Fitting a minibinder to the mixed surface of a DUF488 protein

A surface that mixes greasy side chains, charges and an exposed strand edge asks a binder to shed water from some groups without stranding others. This was the problem posed to an 88-residue minibinder by a DUF488 domain-containing protein from Candidatus Marsarchaeota. Every structure and binding effect described here was computed, not measured.

Target sequence: MRKSCKNLIFAKKSVIVFFATYYERRSIDQLLTLLISSDVKTLVDTRENPFSKKAEFEMHNLFLKLKESGISYICAKDLGCPRPLRIATVKSGCYKELWAWYDRFVLPRLCTLLSVLKSYKPNYAFLCLEKDRNRCHRSRIVYALMVKGYEITEL

Starting binder: NLLSGMSEEQREELYEAFRKKLKKLGVKTKEEVLENPDIFLQLSMLVQYYVAGALGRPQVSEPNETGEKAKERREEFKEFLKEFFASQ

In the starting model, the binder's third helix lay across target Phe51, Met59, His60 and Phe63, while its short strand paired with the backbone of target Tyr73 and Cys75. Each trial mutated the incumbent, the best design up to that point. Residues belong to the binder unless marked as the target's.

Trial 1 made p.Glu83Ser in the fourth helix, where the glutamate had no lasting contact with the target. The variant was predicted to bind better and became the incumbent. Ser83 also stayed clear of the target, and Tyr49 lost its packing against target Met59, so the contacts did not explain the gain.

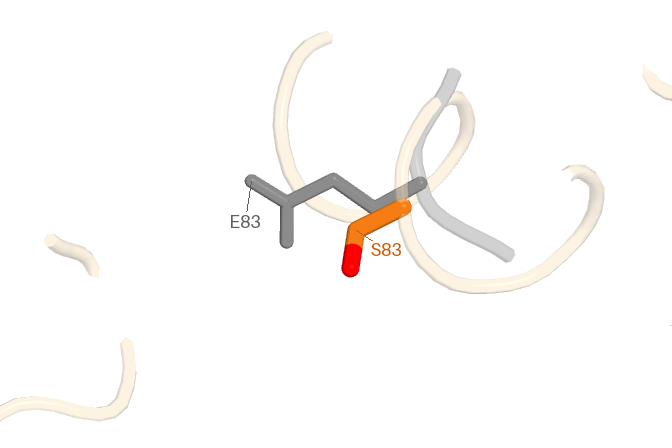
The site of p.Glu83Ser, with the old side chain gray and the new one orange; target residues, blue in other close-ups, are too distant to appear. Only one of the repeated predictions is pictured each time, with dashes for its possible hydrogen bonds; the text goes by what most predictions agree on, which may be fewer bonds.

Trial 2 tested p.Asp38Ile + p.Met45His + p.Val60Phe. In the third helix, Asp38 had grazed target His60 and Leu64, and Met45 had nestled among target Met59, His60, Phe63 and Tyr73. Val60, on the strand, had met target Tyr120. Afterward, the target was expected to be bound far worse than by the incumbent. No reliable binding arrangement emerged. A polar ring in a greasy patch or crowding at position 60 could have been responsible.

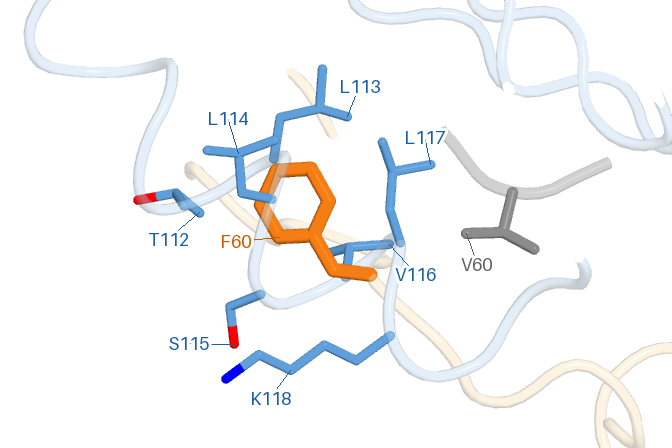
The p.Val60Phe mutation laid onto the earlier pose, near target Leu113 and Val116.

Trial 3 combined p.Lys24Glu + p.Leu41Glu + p.Ser61Phe. Lys24, in the first helix, had no regular partner. Leu41, in the third, had leaned on target Phe63 and Leu64, and Ser61, on the strand, on target Phe63 and Tyr73. Predicted affinity turned out higher, and all three mutations were kept. Glu41 hydrogen-bonded to target His60, Phe61 lay against target Phe63, Tyr73 and Cys75, and Glu24 remained free. Elsewhere, Glu13 gained a salt bridge to target Lys77. The new ring plausibly filled space that serine left empty, though no single mutation could be credited.

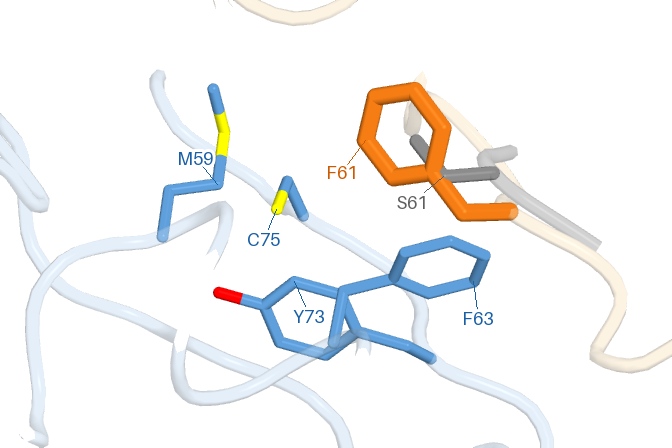
The p.Ser61Phe mutation among target Met59, Phe63, Tyr73 and Cys75.

Trial 4 made p.Arg57His in the loop before the strand, where arginine had only brushed target Asp78. The variant bound far worse in the prediction. Histidine brushed the same residue, so the contacts revealed little. Losing a positive charge near that carboxylate may have mattered.

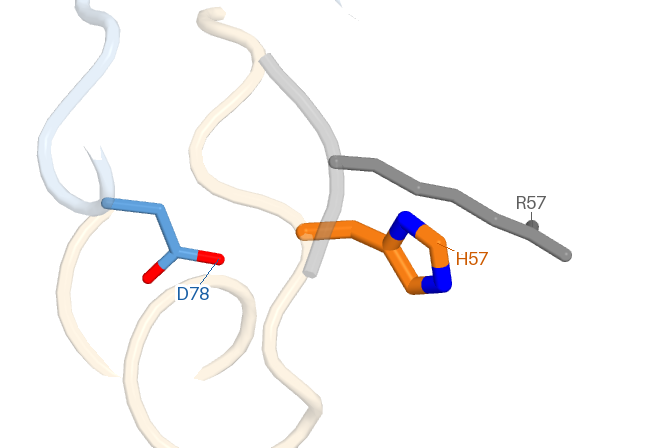
The p.Arg57His mutation beside target Asp78.

Trial 5 introduced p.Val60Asn, replacing a valine that rested on target Ile74 and Tyr120. The target was then expected to be held far more weakly. Asn60 hydrogen-bonded to target Tyr120 but lost contact with the isoleucine. The new bond probably could not repay the lost hydrophobic packing and the cost of stripping water from an amide.

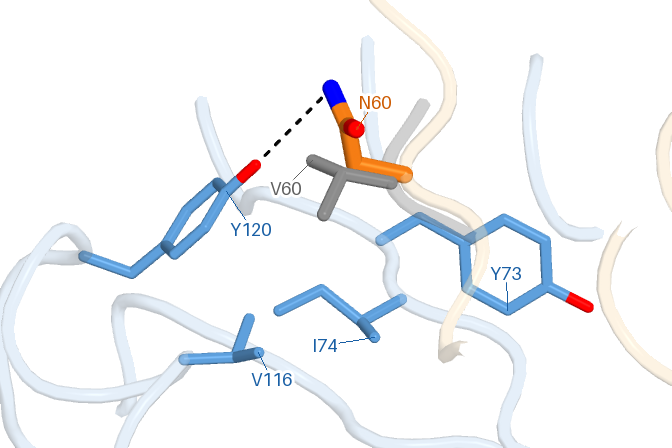
The p.Val60Asn mutation with target Tyr73, Ile74, Val116 and Tyr120.

Trial 6 tested p.Lys21Glu in the first helix, where lysine had formed a salt bridge with target Glu58. Computed affinity came out far lower, and the binder could not be placed with confidence. The reversal likely turned an attraction into a repulsion between two carboxylates.

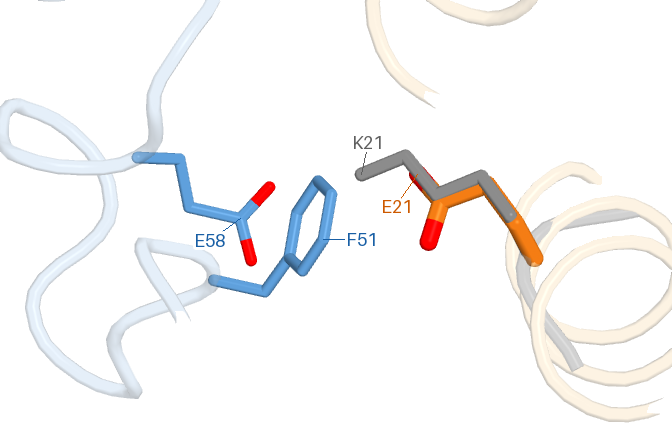
The p.Lys21Glu mutation laid onto the earlier pose, near target Phe51 and Glu58.

Trial 7 combined p.Ala17Ser + p.Tyr49Phe + p.Thr66Val. Neither Ala17 in the first helix nor Thr66 in a loop had a steady partner. Tyr49, in the third helix, had hydrogen-bonded to the backbone of target Arg47 and Glu48 and touched target Pro50, Met59, Cys75 and Lys77. The variant was predicted to bind better and became the incumbent. Phe49 gave up the hydrogen bonds, kept the packing and added target Phe51, which Ser17 also grazed; Val66 stayed clear. Perhaps the ring settled more comfortably without its hydroxyl, although the other mutations may have contributed.

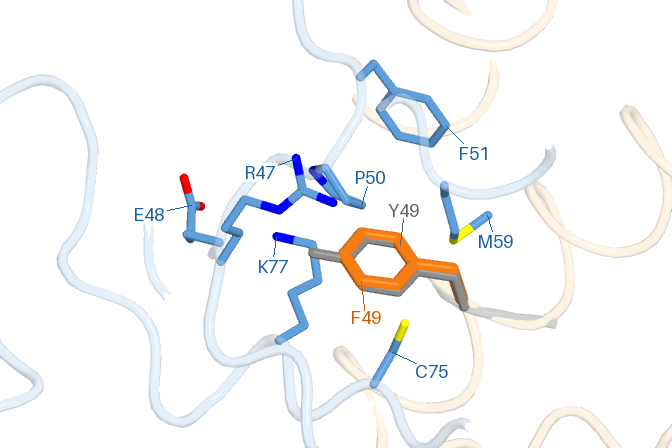
The p.Tyr49Phe mutation amid target Arg47, Glu48, Pro50, Phe51, Met59, Cys75 and Lys77.

Trial 8 made p.Glu41Arg + p.Phe61Ile + p.Glu62Arg. Glu41 had hydrogen-bonded to target His60, and Glu62, just past the strand, to target Tyr120. Phe61 had covered target Met59, Phe63, Tyr73 and Cys75. Following these mutations, the target was expected to be bound far worse. No dependable complex was found. Arginine cannot accept hydrogen bonds as glutamate does, which may have compounded the loss of the ring.

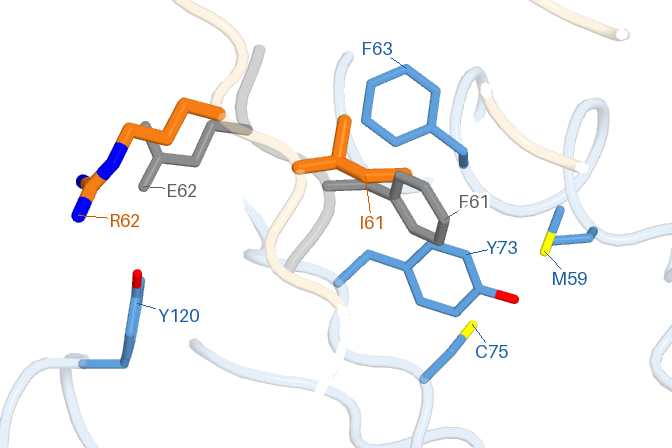
The p.Phe61Ile + p.Glu62Arg mutations laid onto the earlier pose, near target Phe63, Tyr73 and Tyr120.

Trial 9 tested p.Phe49Ile + p.Pro58Val + p.Glu62Asp. Phe49 had occupied the patch around target Pro50 and Phe51, loop residue Pro58 had rested on target Leu113 and Val116, and Glu62 had bonded to target Tyr120. Modelled affinity turned out far lower. Ile49 missed target Pro50 and Phe51, Val58 traded target Leu113 for Ile74 and Ala76, and Asp62 lost the hydrogen bond. The Glu13 salt bridge also disappeared. Shorter reach at positions 49 and 62 was one plausible cause.

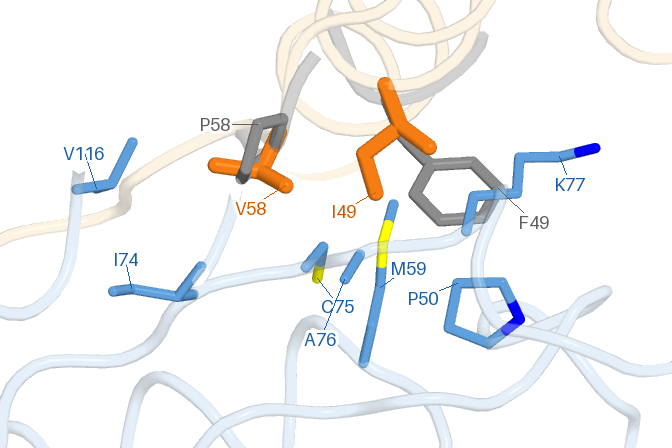
The p.Phe49Ile + p.Pro58Val mutations with target Pro50, Met59, Ile74, Ala76 and Val116.

Trial 10 combined p.Asp38Glu + p.Glu41Asp + p.Pro58Ser. Asp38 had skimmed target His60, Glu41 had bonded to it, and Pro58 had covered target Leu113 and Val116. The variant was computed to bind far worse, and its placement was uncertain. Aspartate may have fallen short of the histidine, or serine may have loosened the loop while removing a nonpolar contact.

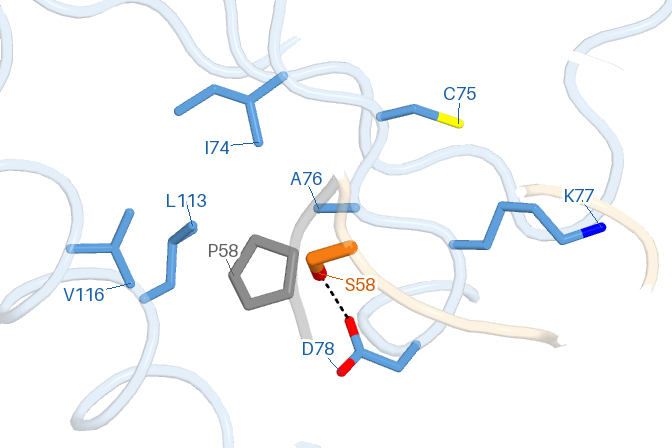
The p.Pro58Ser mutation near target Ile74, Ala76, Leu113 and Val116.

Trial 11 made p.Glu13Arg in the first helix. The glutamate had paired with target Lys77 while sitting close to the like-charged target Glu48. Afterward, the target was predicted to be held far more weakly. The binder adopted a different pose, in which Arg13 had no stable partner. Attraction to the lysine had apparently outweighed any repulsion from the neighboring acid.

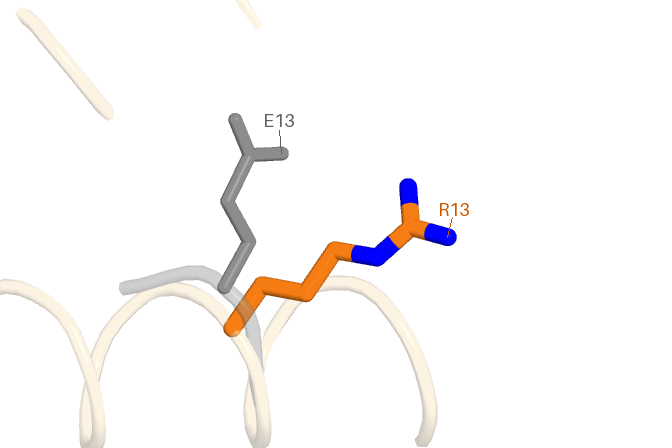
The p.Glu13Arg mutation, with the old binder laid onto the new pose and no target residue close enough to draw.

Trial 12 tested p.Glu13Phe + p.Pro58Glu + p.Phe61Asn. These positions had respectively engaged target Lys77, target Leu113 and Val116, and the patch around target Phe63. Predicted affinity was far lower. The binder docked differently, with Phe13 against target Ala100, Trp101, Arg104 and Phe105, while Glu58 and Asn61 made no lasting contact. Removing a salt bridge and making two nonpolar positions polar probably undermined the original fit.

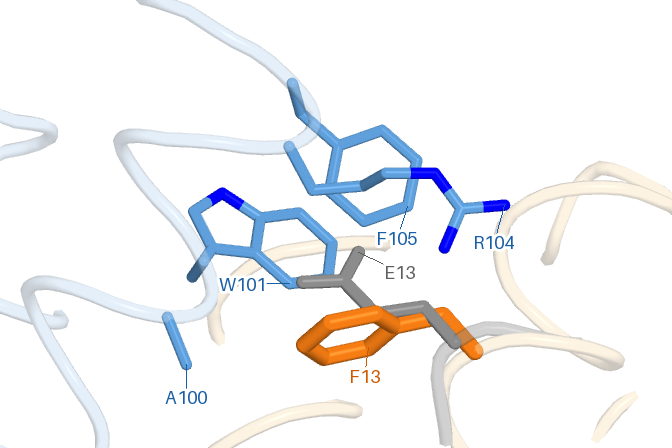
The p.Glu13Phe mutation by target Ala100, Trp101, Arg104 and Phe105, with the old binder laid onto the new pose.

Trial 13 introduced p.Gln59Met + p.Phe61Tyr + p.Glu62Leu. Gln59 had paired backbone to backbone with target Cys75, Phe61 had sat against the patch around target Phe63, and Glu62 had bonded to target Tyr120. The variant bound far worse in the model, with no trustworthy pose. A buried hydroxyl or the missing glutamate bond might have accounted for this.

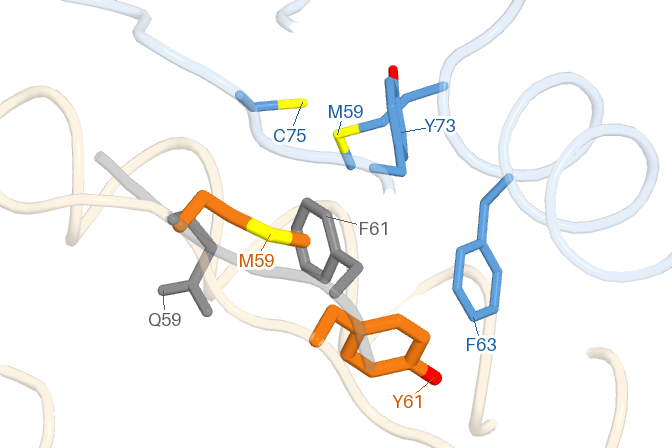
The p.Gln59Met + p.Phe61Tyr mutations laid onto the earlier pose, with target Met59, Phe63, Tyr73 and Cys75.

Trial 14 made p.Phe61Ile alone, replacing the ring that touched target Met59, Phe63, Tyr73 and Cys75. The target was expected to be bound worse than by the incumbent. Ile61 kept the backbone hydrogen bond and both aromatic neighbors but lost the methionine and cysteine. This suggested that the patch rewarded a broad ring beyond simple hydrophobicity.

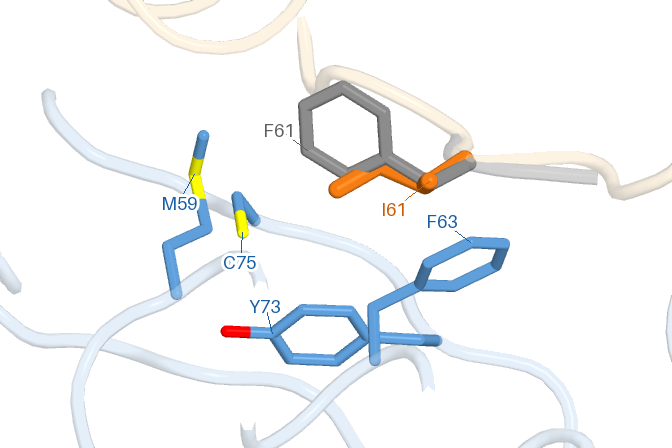
The p.Phe61Ile mutation among target Met59, Phe63, Tyr73 and Cys75.

Trial 15 combined p.Met45Ile + p.Phe49Asp + p.Pro63Asp. Met45 had lain against target Met59, His60 and Phe63, Phe49 against the patch around target Pro50, and loop residue Pro63 against target Lys67. Computed affinity turned out far lower, and no convincing complex formed. Burying a charge in place of Phe49 was a likely cost, though it could not be separated from the other changes.

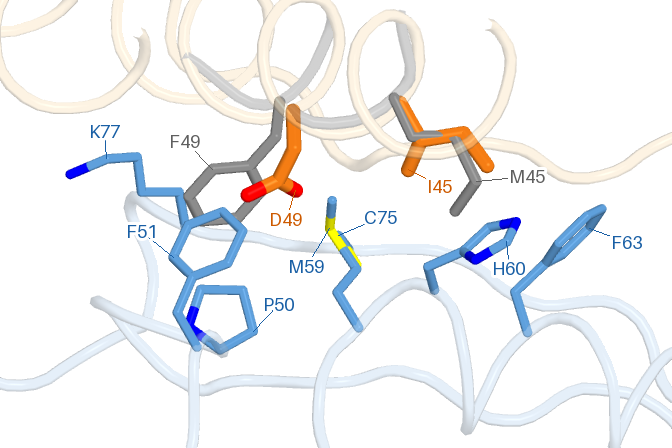
The p.Met45Ile + p.Phe49Asp mutations laid onto the earlier pose, near target Pro50, Phe51, Met59, His60 and Phe63.

Trial 16 tested p.Phe61Met, again at the ring facing target Met59, Phe63, Tyr73 and Cys75. The variant was predicted to bind far worse. The binder shifted, Met61 retained only the cysteine, and both the Glu13 salt bridge and the Glu41 hydrogen bond were lost. A flexible chain seemingly could not seat the binder as a rigid ring did.

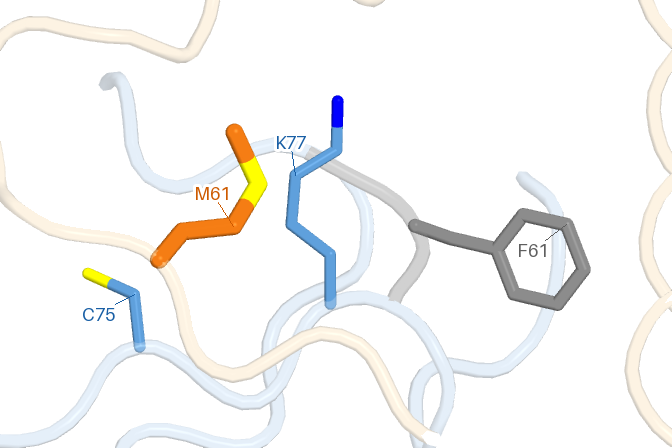
The p.Phe61Met mutation near target Cys75 and Lys77, with the old binder laid onto the new pose.

Trial 17 made p.Gln42Met + p.Phe49Tyr + p.Pro58Val. Gln42, in the third helix, had touched target His60, Phe49 the patch around target Pro50, and Pro58 target Leu113 and Val116. The target was then expected to be held far more weakly. Met42 kept its contact, Tyr49 added a bond to the backbone of target Glu48, and Val58 again exchanged target Leu113 for Ile74 and Ala76. These modest changes hardly explained the drop, although losing proline's rigidity may have contributed.

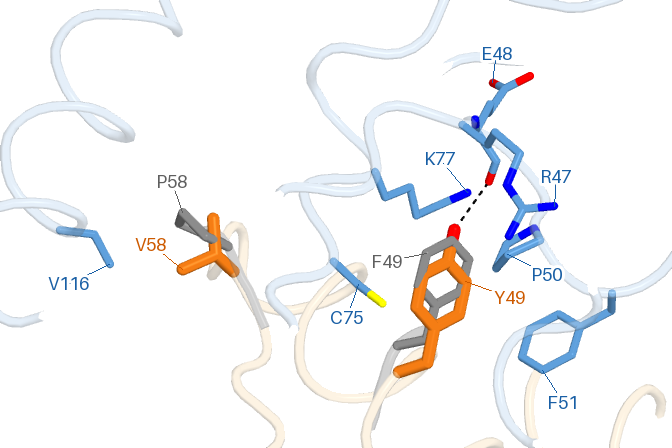
The p.Phe49Tyr + p.Pro58Val mutations with target Glu48, Pro50, Phe51, Lys77 and Val116.

Trial 18 tested p.Glu41Ile + p.Gly53Thr + p.Val60Tyr. Glu41 had bonded to target His60, Gly53 in the third helix had lightly touched target Lys77 and Asp78, and Val60 had rested on target Ile74 and Tyr120. Predicted affinity came out far lower, without a reliable pose. The missing hydrogen bond or extra bulk at positions 53 and 60 could have been the cause.

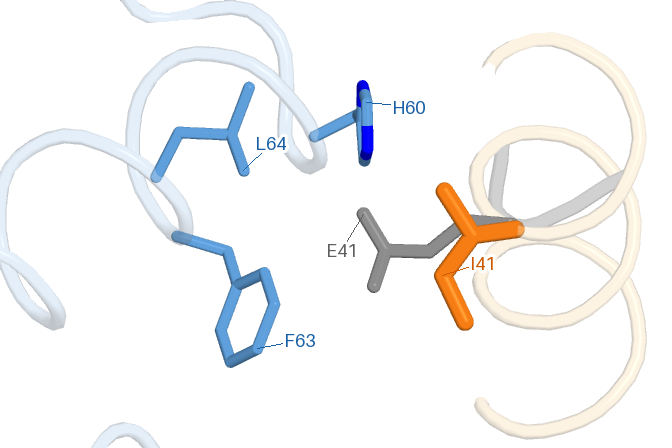
The p.Glu41Ile mutation laid onto the earlier pose, near target His60, Phe63 and Leu64.

The best design overall came from trial 7 and carried p.Ala17Ser + p.Lys24Glu + p.Leu41Glu + p.Tyr49Phe + p.Ser61Phe + p.Thr66Val + p.Glu83Ser. It was predicted to bind far better than the starting binder, through a confidently modelled interface.

Final binder: NLLSGMSEEQREELYESFRKKLKELGVKTKEEVLENPDIFEQLSMLVQFYVAGALGRPQVFEPNEVGEKAKERREEFKEFLKSFFASQ

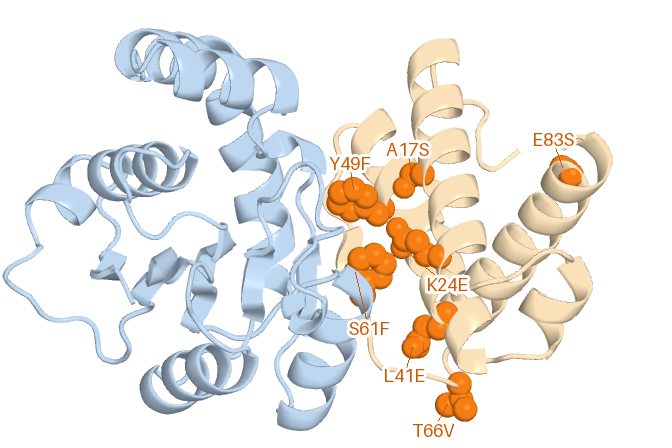
The final complex, with the target pale blue, the binder pale orange and side chains that differ from the start as orange spheres.

The predictions favored a nonpolar center beside a paired strand. Phenylalanine at binder position 61, covering target Met59, Phe63, Tyr73 and Cys75, outperformed both isoleucine and methionine in single substitutions. Valine at 60 suited target Ile74 and Tyr120 far better than asparagine did. Met45, Phe49 and Pro58 extended this packing, though they were changed only alongside other positions.

Around that center, the predictions favored complementary charges: Glu13 for target Lys77, Lys21 for target Glu58 and, for less clear reasons, Arg57 near target Asp78. Glutamates at 41 and 62 supplied hydrogen bonds to target His60 and Tyr120, but their individual worth was not isolated. The changes to avoid were reversing either salt-bridging charge, removing the ring at 61 and putting polar groups into the greasy center. More tentatively, the predictions also argued against replacing Pro58 or placing a large aromatic residue at 60.